# Shaping a nanobody against zeta toxin

The target is zeta toxin, the toxic partner in a bacterial toxin-antitoxin system. The site is a helical surface that mixes charged and polar side chains with leucines, alanines and a tyrosine.

Target sequence: MQAVLFIGLQASGKSSFYKDRFFSTHVRINLDQLRTRHREQKLLSVCLETDLPFVIDNTNPTRRIRSAYIAAARAARYSVIGYYFQSRVEQCLTRNRLRPKPVPDVGILSTARTLERPAFDEGFDALRYVRLTDSGFIDEEWCDAVQ

Starting nanobody: QVQLVESGGGLVQAGGSLRLSCAVSGRTVSRYNMGWFRQAPGKEREFVAGIRLSGGSTYVADSAKGRFTISRDNAKNSVYLQMDSLKPEDTALYYCAAALLLFDDEEWLEEDFSYWGQGTQVTVSS

The predicted pose of the binder on its target:
Amino acid sequence: MQAVLFIGLQASGKSSFYKDRFFSTHVRINLDQLRTRHREQKLLSVCLETDLPFVIDNTNPTRRIRSAYIAAARAARYSVIGYYFQSRVEQCLTRNRLRPKPVPDVGILSTARTLERPAFDEGFDALRYVRLTDSGFIDEEWCDAVQ
Amino acid sequence: QVQLVESGGGLVQAGGSLRLSCAVSGRTVSRYNMGWFRQAPGKEREFVAGIRLSGGSTYVADSAKGRFTISRDNAKNSVYLQMDSLKPEDTALYYCAAALLLFDDEEWLEEDFSYWGQGTQVTVSS
Repeated sequence: MQAVLFIGLQASGKSSFYKDRFFSTHVRINLDQLRTRHREQKLLSVCLETDLPFVIDNTNPTRRIRSAYIAAARAARYSVIGYYFQSRVEQCLTRNRLRPKPVPDVGILSTARTLERPAFDEGFDALRYVRLTDSGFIDEEWCDAVQ
Repeated sequence: QVQLVESGGGLVQAGGSLRLSCAVSGRTVSRYNMGWFRQAPGKEREFVAGIRLSGGSTYVADSAKGRFTISRDNAKNSVYLQMDSLKPEDTALYYCAAALLLFDDEEWLEEDFSYWGQGTQVTVSS
């Protein structure tokens, strides 16, 4: 079974990428939609207990936050796949302002200050880099130099 | 379904020791962050000690530091609370609880724990 973690700022394309690549195959676990960690834990528990593949569609900015999901998934013998979304602050602020329900700019800036680059030593079996372009998403191998 | 059954409670004199056990069934104990909580009569349930799923790091509430030790035995699918130098204020119903996700090492919130045992009574006499 596959546990997918999205990593990146608000308005970096995470939910659109989920719809494009995972909508038919993976349960979406999104804290903004669920509103509470309690509901998130319950939905994750259902996935792990019933062998459902899932995507954690959150900002997931720090190693500490990611480690909770990774530990739970690995203990259930899931493969863990990370997708880092290009998180250029100015681009994310611009895209956010054009969304139907924008978040406050301060939320994006705060997340940007804490965002830690993912690394294989966190327990990822694979890491991908995703960029949103005018012609769609580009999905490529992780390189430590990407931003 | 994961099930948690506590045992090892009882009556003990102040200064004494008890070892509580939590038998986990239905799932392996290594899948969970495990905690002990307690509820004294007329009080809210409070965190006592916890052990994280990854790495086995342990945390003990200030009221129990230096006196209580939590441990896990994966072979017996069990978690233990060793309670030494017991005081009358340790009198409570002790619960074992399990959580799949914990995001903060120092905040062991009751609301994050989805699975609970029935509790075992500990009574410490003067």

All structures and binding outcomes here come from prediction, not measurement. Numbering runs sequentially along each chain, without an antibody scheme.

The starting binder engages mostly through its third binding loop, CDR3, which lies across target residues including Q41, L44, A68 and Y69. CDR1 and CDR2 add contacts around target E49, A71 and A76.

## Step 1: S114->I

Q: What does S114->I do in the binder's CDR3?

A: It is expected to enhance affinity greatly. Serine only grazes target H38, Q41 and K42, whereas isoleucine packs against all three and adds a backbone hydrogen bond to K42. The larger side chain probably covers the carbon-rich parts of these polar residues. Binder L100 also gains contacts with target Q41 and L44. The change is kept.

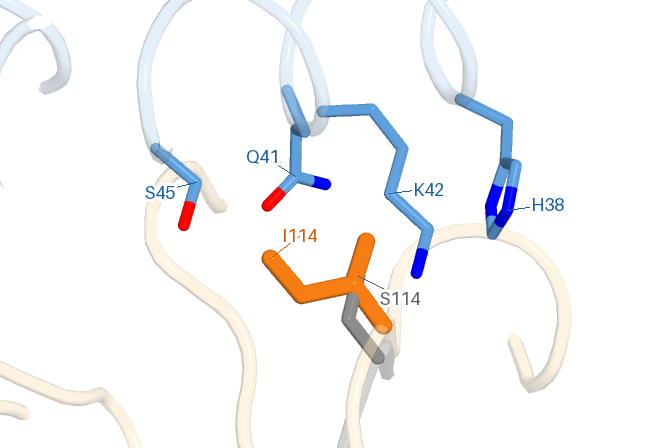
S114->I beside target H38, Q41, K42 and S45, with the old side chain gray, the new one orange and target residues blue. Here and below, any dashes link polar atoms that lie close in one sampled model; only those that persist from model to model count as bonds in the text.

## Step 2: L101->K

Q: How does adding a charge with L101->K play out?

A: The variant falls far below the best design so far in silico. Leucine nestles against target Q41, L44, A68 and Y69. The lysine variant cannot be placed reliably, so its contacts are unknown, but burying a charge in this largely nonpolar patch is probably costly.

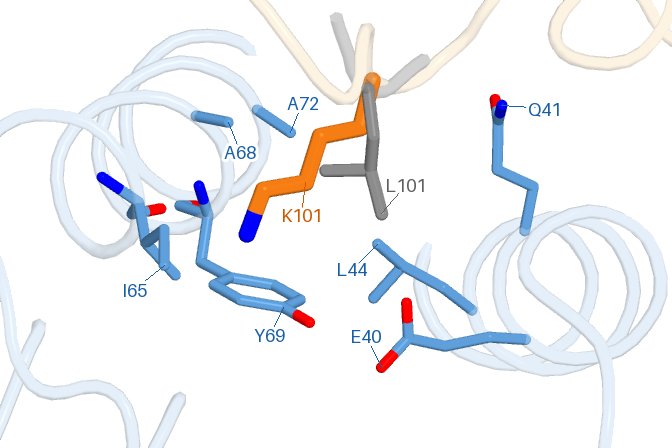
L101->K laid onto the earlier design's pose, near target Q41, L44, A68 and Y69.

## Step 3: L101->V

Q: What about the nonpolar L101->V?

A: Affinity is expected to drop. Valine still meets target A68 and Y69 but loses Q41 and L44, suggesting that this position needs reach as well as hydrophobicity. Leucine stays.

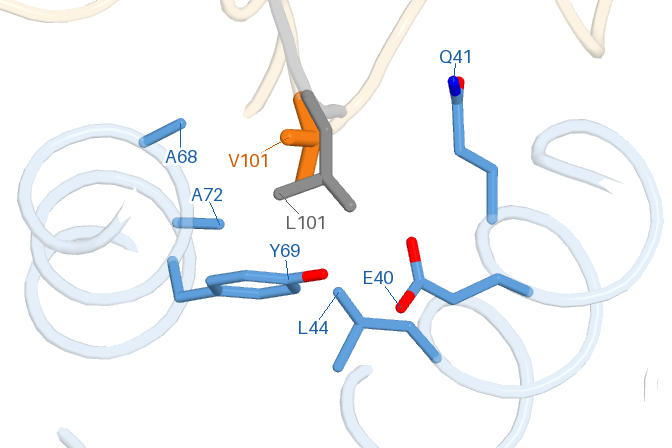
L101->V among target Q41, L44, A68 and Y69.

## Step 4: I114->T

Q: What follows from I114->T?

A: It underperforms in silico. Threonine hydrogen-bonds to target Q41 and still rests on K42, but loses H38 and the backbone bond to K42. The new polar contact apparently cannot replace isoleucine's broader packing.

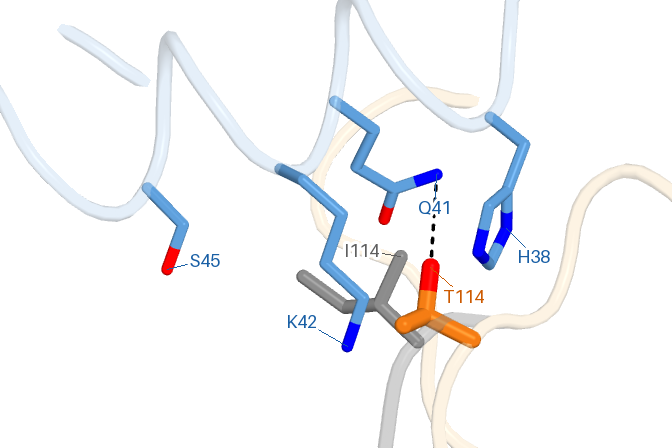
I114->T beside target H38, Q41 and K42.

## Step 5: E106->D

Q: How does shortening an acidic side chain with E106->D compare?

A: Predicted affinity is essentially unchanged. Neither residue makes a lasting contact with the target, and the charge is the same. The binder keeps E106.

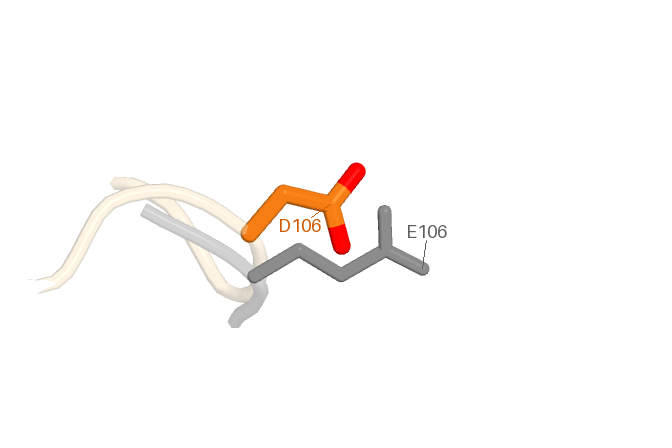
E106->D, with no target residue near enough to draw.

## Step 6: T28->S + E110->A + I114->S

Q: What happens with T28->S + E110->A + I114->S?

A: The combination is expected to reduce affinity. Binder positions 28 and 110 have no stable target contact before or after, while serine at 114 again only skims target H38, Q41 and K42. Step 1 makes that reversal the likeliest cause.

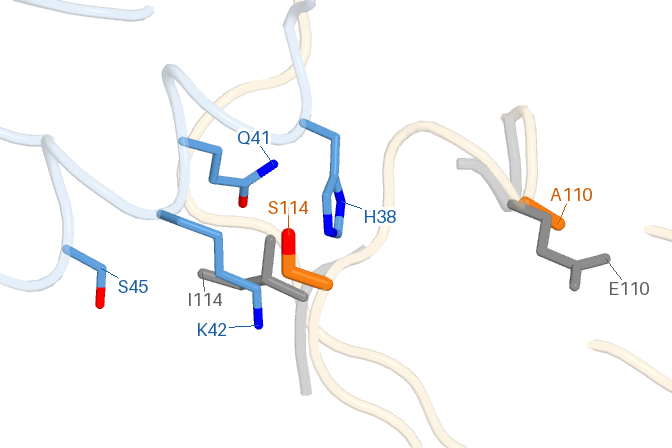
I114->S and E110->A, with target H38, Q41 and K42.

## Step 7: F103->H

Q: What comes of swapping rings with F103->H?

A: Histidine underperforms in silico. Phenylalanine spans target R37, I65, A68 and Y69, while histidine retains only R37. A smaller, more polar ring seems a poor match for this mostly hydrophobic surface.

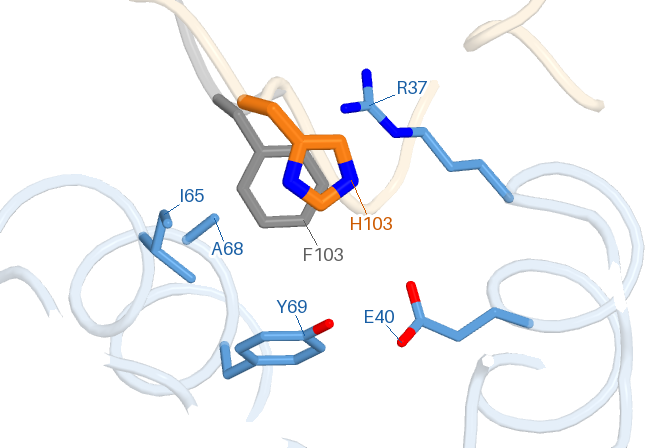
F103->H near target R37, I65, A68 and Y69.

## Step 8: A99->L + L101->G + Y115->K

Q: How does A99->L + L101->G + Y115->K fare?

A: It is expected to reduce affinity sharply. Leucine at 99 gains packing against target Q41, but glycine at 101 keeps only the backbone bond to that residue. Lysine at 115 forfeits tyrosine's hydrogen bonds to target S45 and E49. Both losses plausibly matter, though their shares cannot be separated.

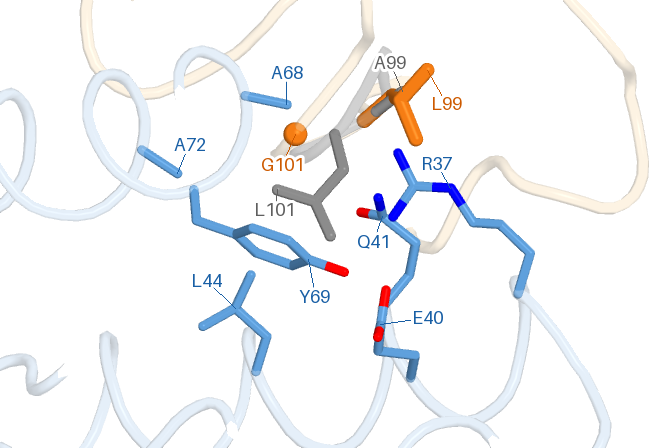
L101->G and A99->L, with target Q41, L44, A68 and Y69.

## Step 9: R31->K + D105->L + E111->I

Q: What is the effect of R31->K + D105->L + E111->I?

A: Together they underperform in silico. Lysine at 31 shifts from target A76 to A75 and lacks arginine's hydrogen bond to the L48 backbone. Leucine at 105 gives up a salt bridge to target R64. Isoleucine at 111 adds packing on target H38, apparently too little to compensate.

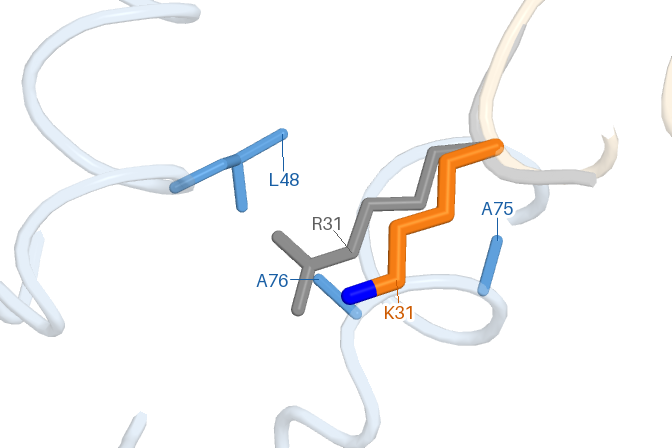
R31->K near target L48, A75 and A76.

## Step 10: R27->H + R31->I + D104->W

Q: Where does R27->H + R31->I + D104->W lead?

A: It roughly ties the best design so far in silico. Histidine at 27 bonds to the backbone of target L48 instead of E49. Isoleucine at 31 trades a hydrogen bond for wider packing across target L48, A75 and A76, and tryptophan at 104 reaches target R64. The added contacts bring no clear net gain, and the changes are dropped.

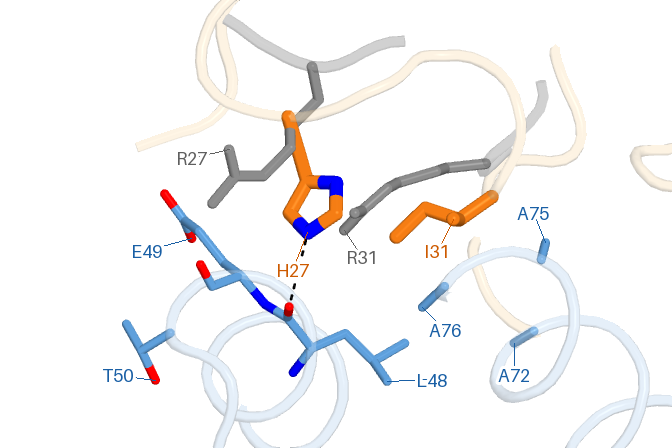
R31->I and R27->H near target L48, E49, A75 and A76.

## Step 11: L101->A + D104->G + I114->L

Q: What does L101->A + D104->G + I114->L yield?

A: Reduced affinity is expected. Alanine at 101 keeps the backbone bond to target Q41 but packs only against A68. Leucine at 114 loses target H38 and the backbone bond to K42, and position 104 stays disengaged. Thinner packing is a plausible cause, but no single change is isolated.

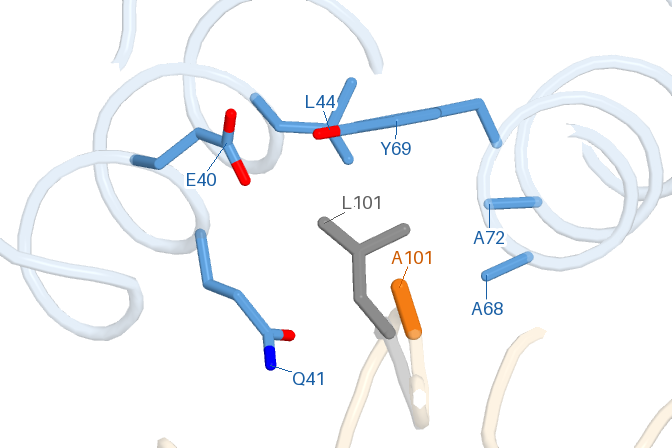
L101->A among target Q41, L44, A68 and Y69.

## Step 12: L100->V + D104->S + L109->P

Q: How does L100->V + D104->S + L109->P compare?

A: It outperforms the best design so far in silico. Valine at 100 retains target Q41, L44 and S45 but loses L48. Serine at 104 just brushes target R64, and position 109 has no lasting contact either way. These contacts do not explain the gain, though proline might favor a useful loop shape. All three changes carry forward.

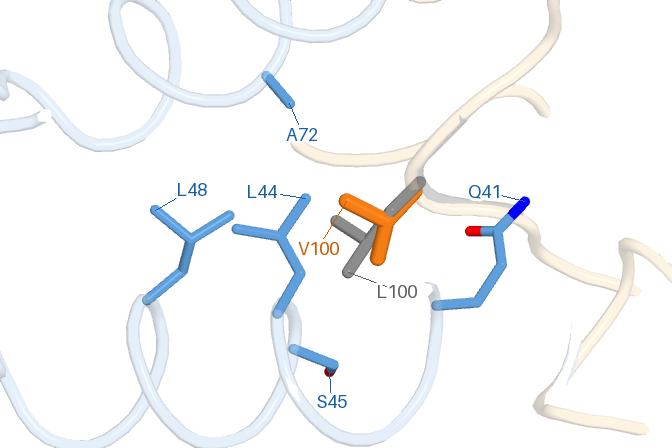
L100->V beside target Q41, L44, S45 and L48.

## Step 13: A99->M

Q: What does the longer side chain of A99->M do?

A: It is expected to enhance affinity. Like alanine, methionine scarcely meets target Q41, so the effect may be indirect. Binder V100 and D112 now pack against Q41, and binder L101 reaches target E40, although V100 leaves target S45 and D112 loses its backbone bond to Q41. Methionine is kept.

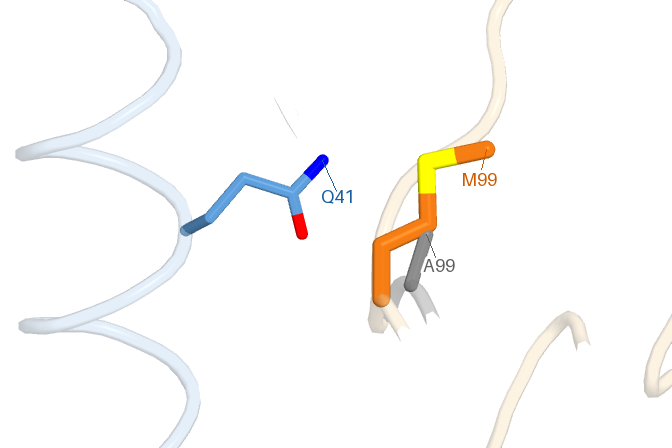
A99->M beside target Q41.

## Step 14: I114->R

Q: What happens with I114->R?

A: In silico, arginine underperforms. It lies against target S45 instead of Q41 and K42, and binder Y115 loses its hydrogen bond to S45. A positive charge may also sit poorly near target K42. Isoleucine stays.

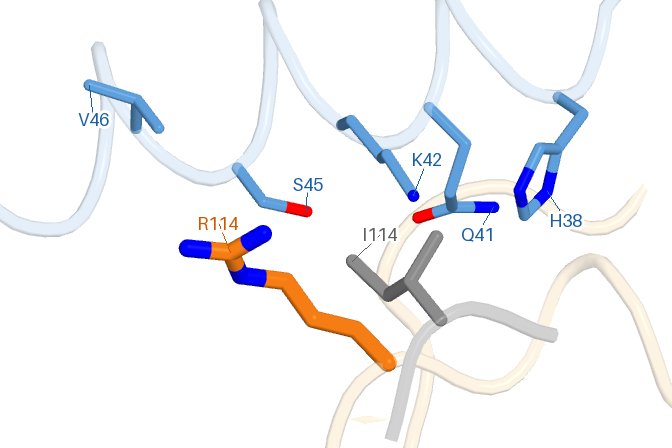
I114->R near target H38, Q41, K42 and S45.

## Step 15: L102->F

Q: How does introducing a ring with L102->F turn out?

A: The change is expected to reduce affinity. Both residues merely skim target A68, so direct contacts offer no explanation. Binder V100 and D112 lose their packing on target Q41, which may reflect a shifted loop.

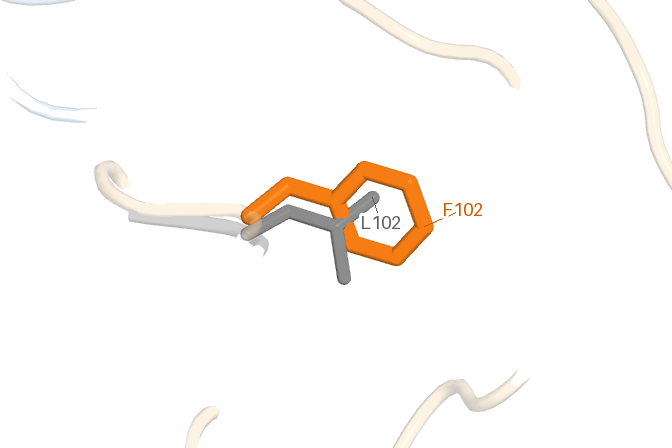
L102->F, with no target residue near enough to draw.

## Step 16: L53->Y + S104->Q + I114->N

Q: What results from L53->Y + S104->Q + I114->N?

A: The variant underperforms by a wide margin in silico and has no dependable modelled placement. Beforehand, L53 in CDR2 rests on target A71, S104 grazes target R64, and I114 covers target Q41 and K42. A penalty for polar asparagine would fit earlier steps, but the other changes may contribute.

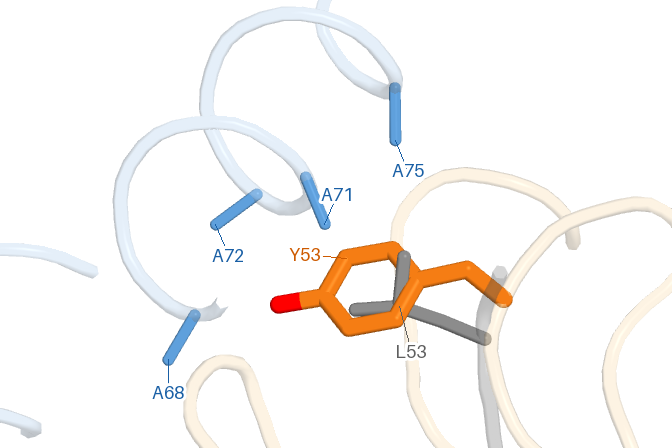
L53->Y near target A68, A71, A72 and A75.

## Step 17: T28->S + L102->P + E106->K

Q: How does T28->S + L102->P + E106->K fare?

A: A large reduction in affinity is expected. Positions 28 and 106 remain disengaged, proline at 102 grazes target A68 as leucine does, and binder D112 loses its packing on target Q41. So small a difference hardly explains the drop. Proline might distort the backbone between binder L101 and F103, or the charge reversal might matter.

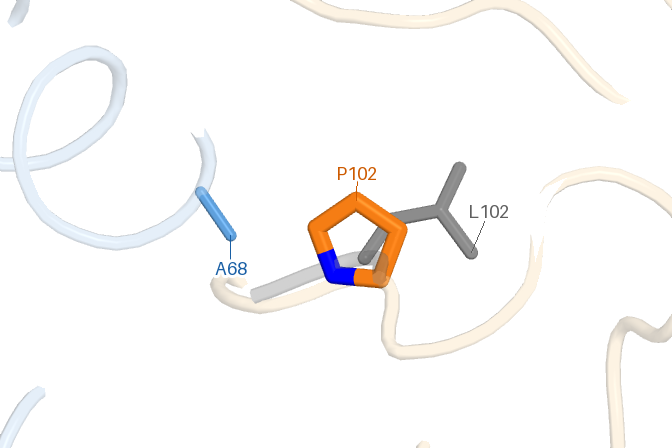
L102->P beside target A68.

## The resulting design

The best design overall comes from step 13 and carries A99->M + L100->V + D104->S + L109->P + S114->I. It far outperforms the starting nanobody in silico, and its interface is predicted with confidence.

Final sequence: QVQLVESGGGLVQAGGSLRLSCAVSGRTVSRYNMGWFRQAPGKEREFVAGIRLSGGSTYVADSAKGRFTISRDNAKNSVYLQMDSLKPEDTALYYCAAMVLLFSDEEWPEEDFIYWGQGTQVTVSS

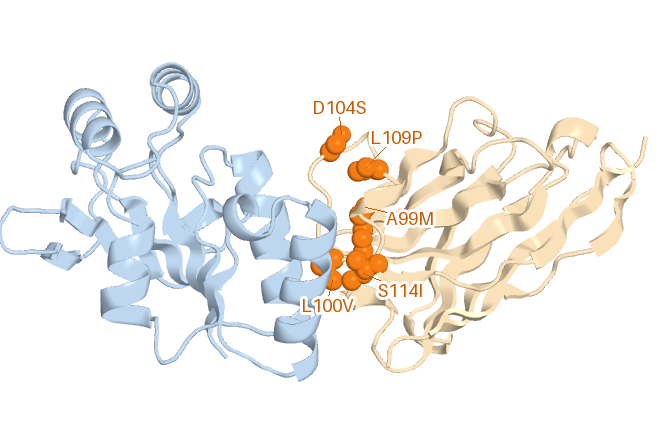
The whole final complex, with the target pale blue, the binder pale orange and side chains that differ from the start as orange spheres.

## What this target wants

The predictions favor a CDR3 that lays well-fitted hydrophobic side chains across the target's helices. Binder position 101 does best with leucine, long enough to bridge target Q41 and L44 to A68 and Y69. Position 103 prefers phenylalanine to histidine against target R37, I65, A68 and Y69. Position 114 favors isoleucine over target Q41 and K42.

Around this core, the favored design keeps hydrogen bonds from binder Y115 to target S45 and E49, and from binder R27 and R31 to the target backbone, though none is tested alone and the arginines appear replaceable. Methionine at binder position 99 is also favored, as are V100, S104 and P109 taken as a group.

The predictions argue against shortening or charging binder position 101, placing small polar residues or arginine at 114, and putting phenylalanine at 102. Proline at 102 also deserves caution, although it appears only alongside other changes.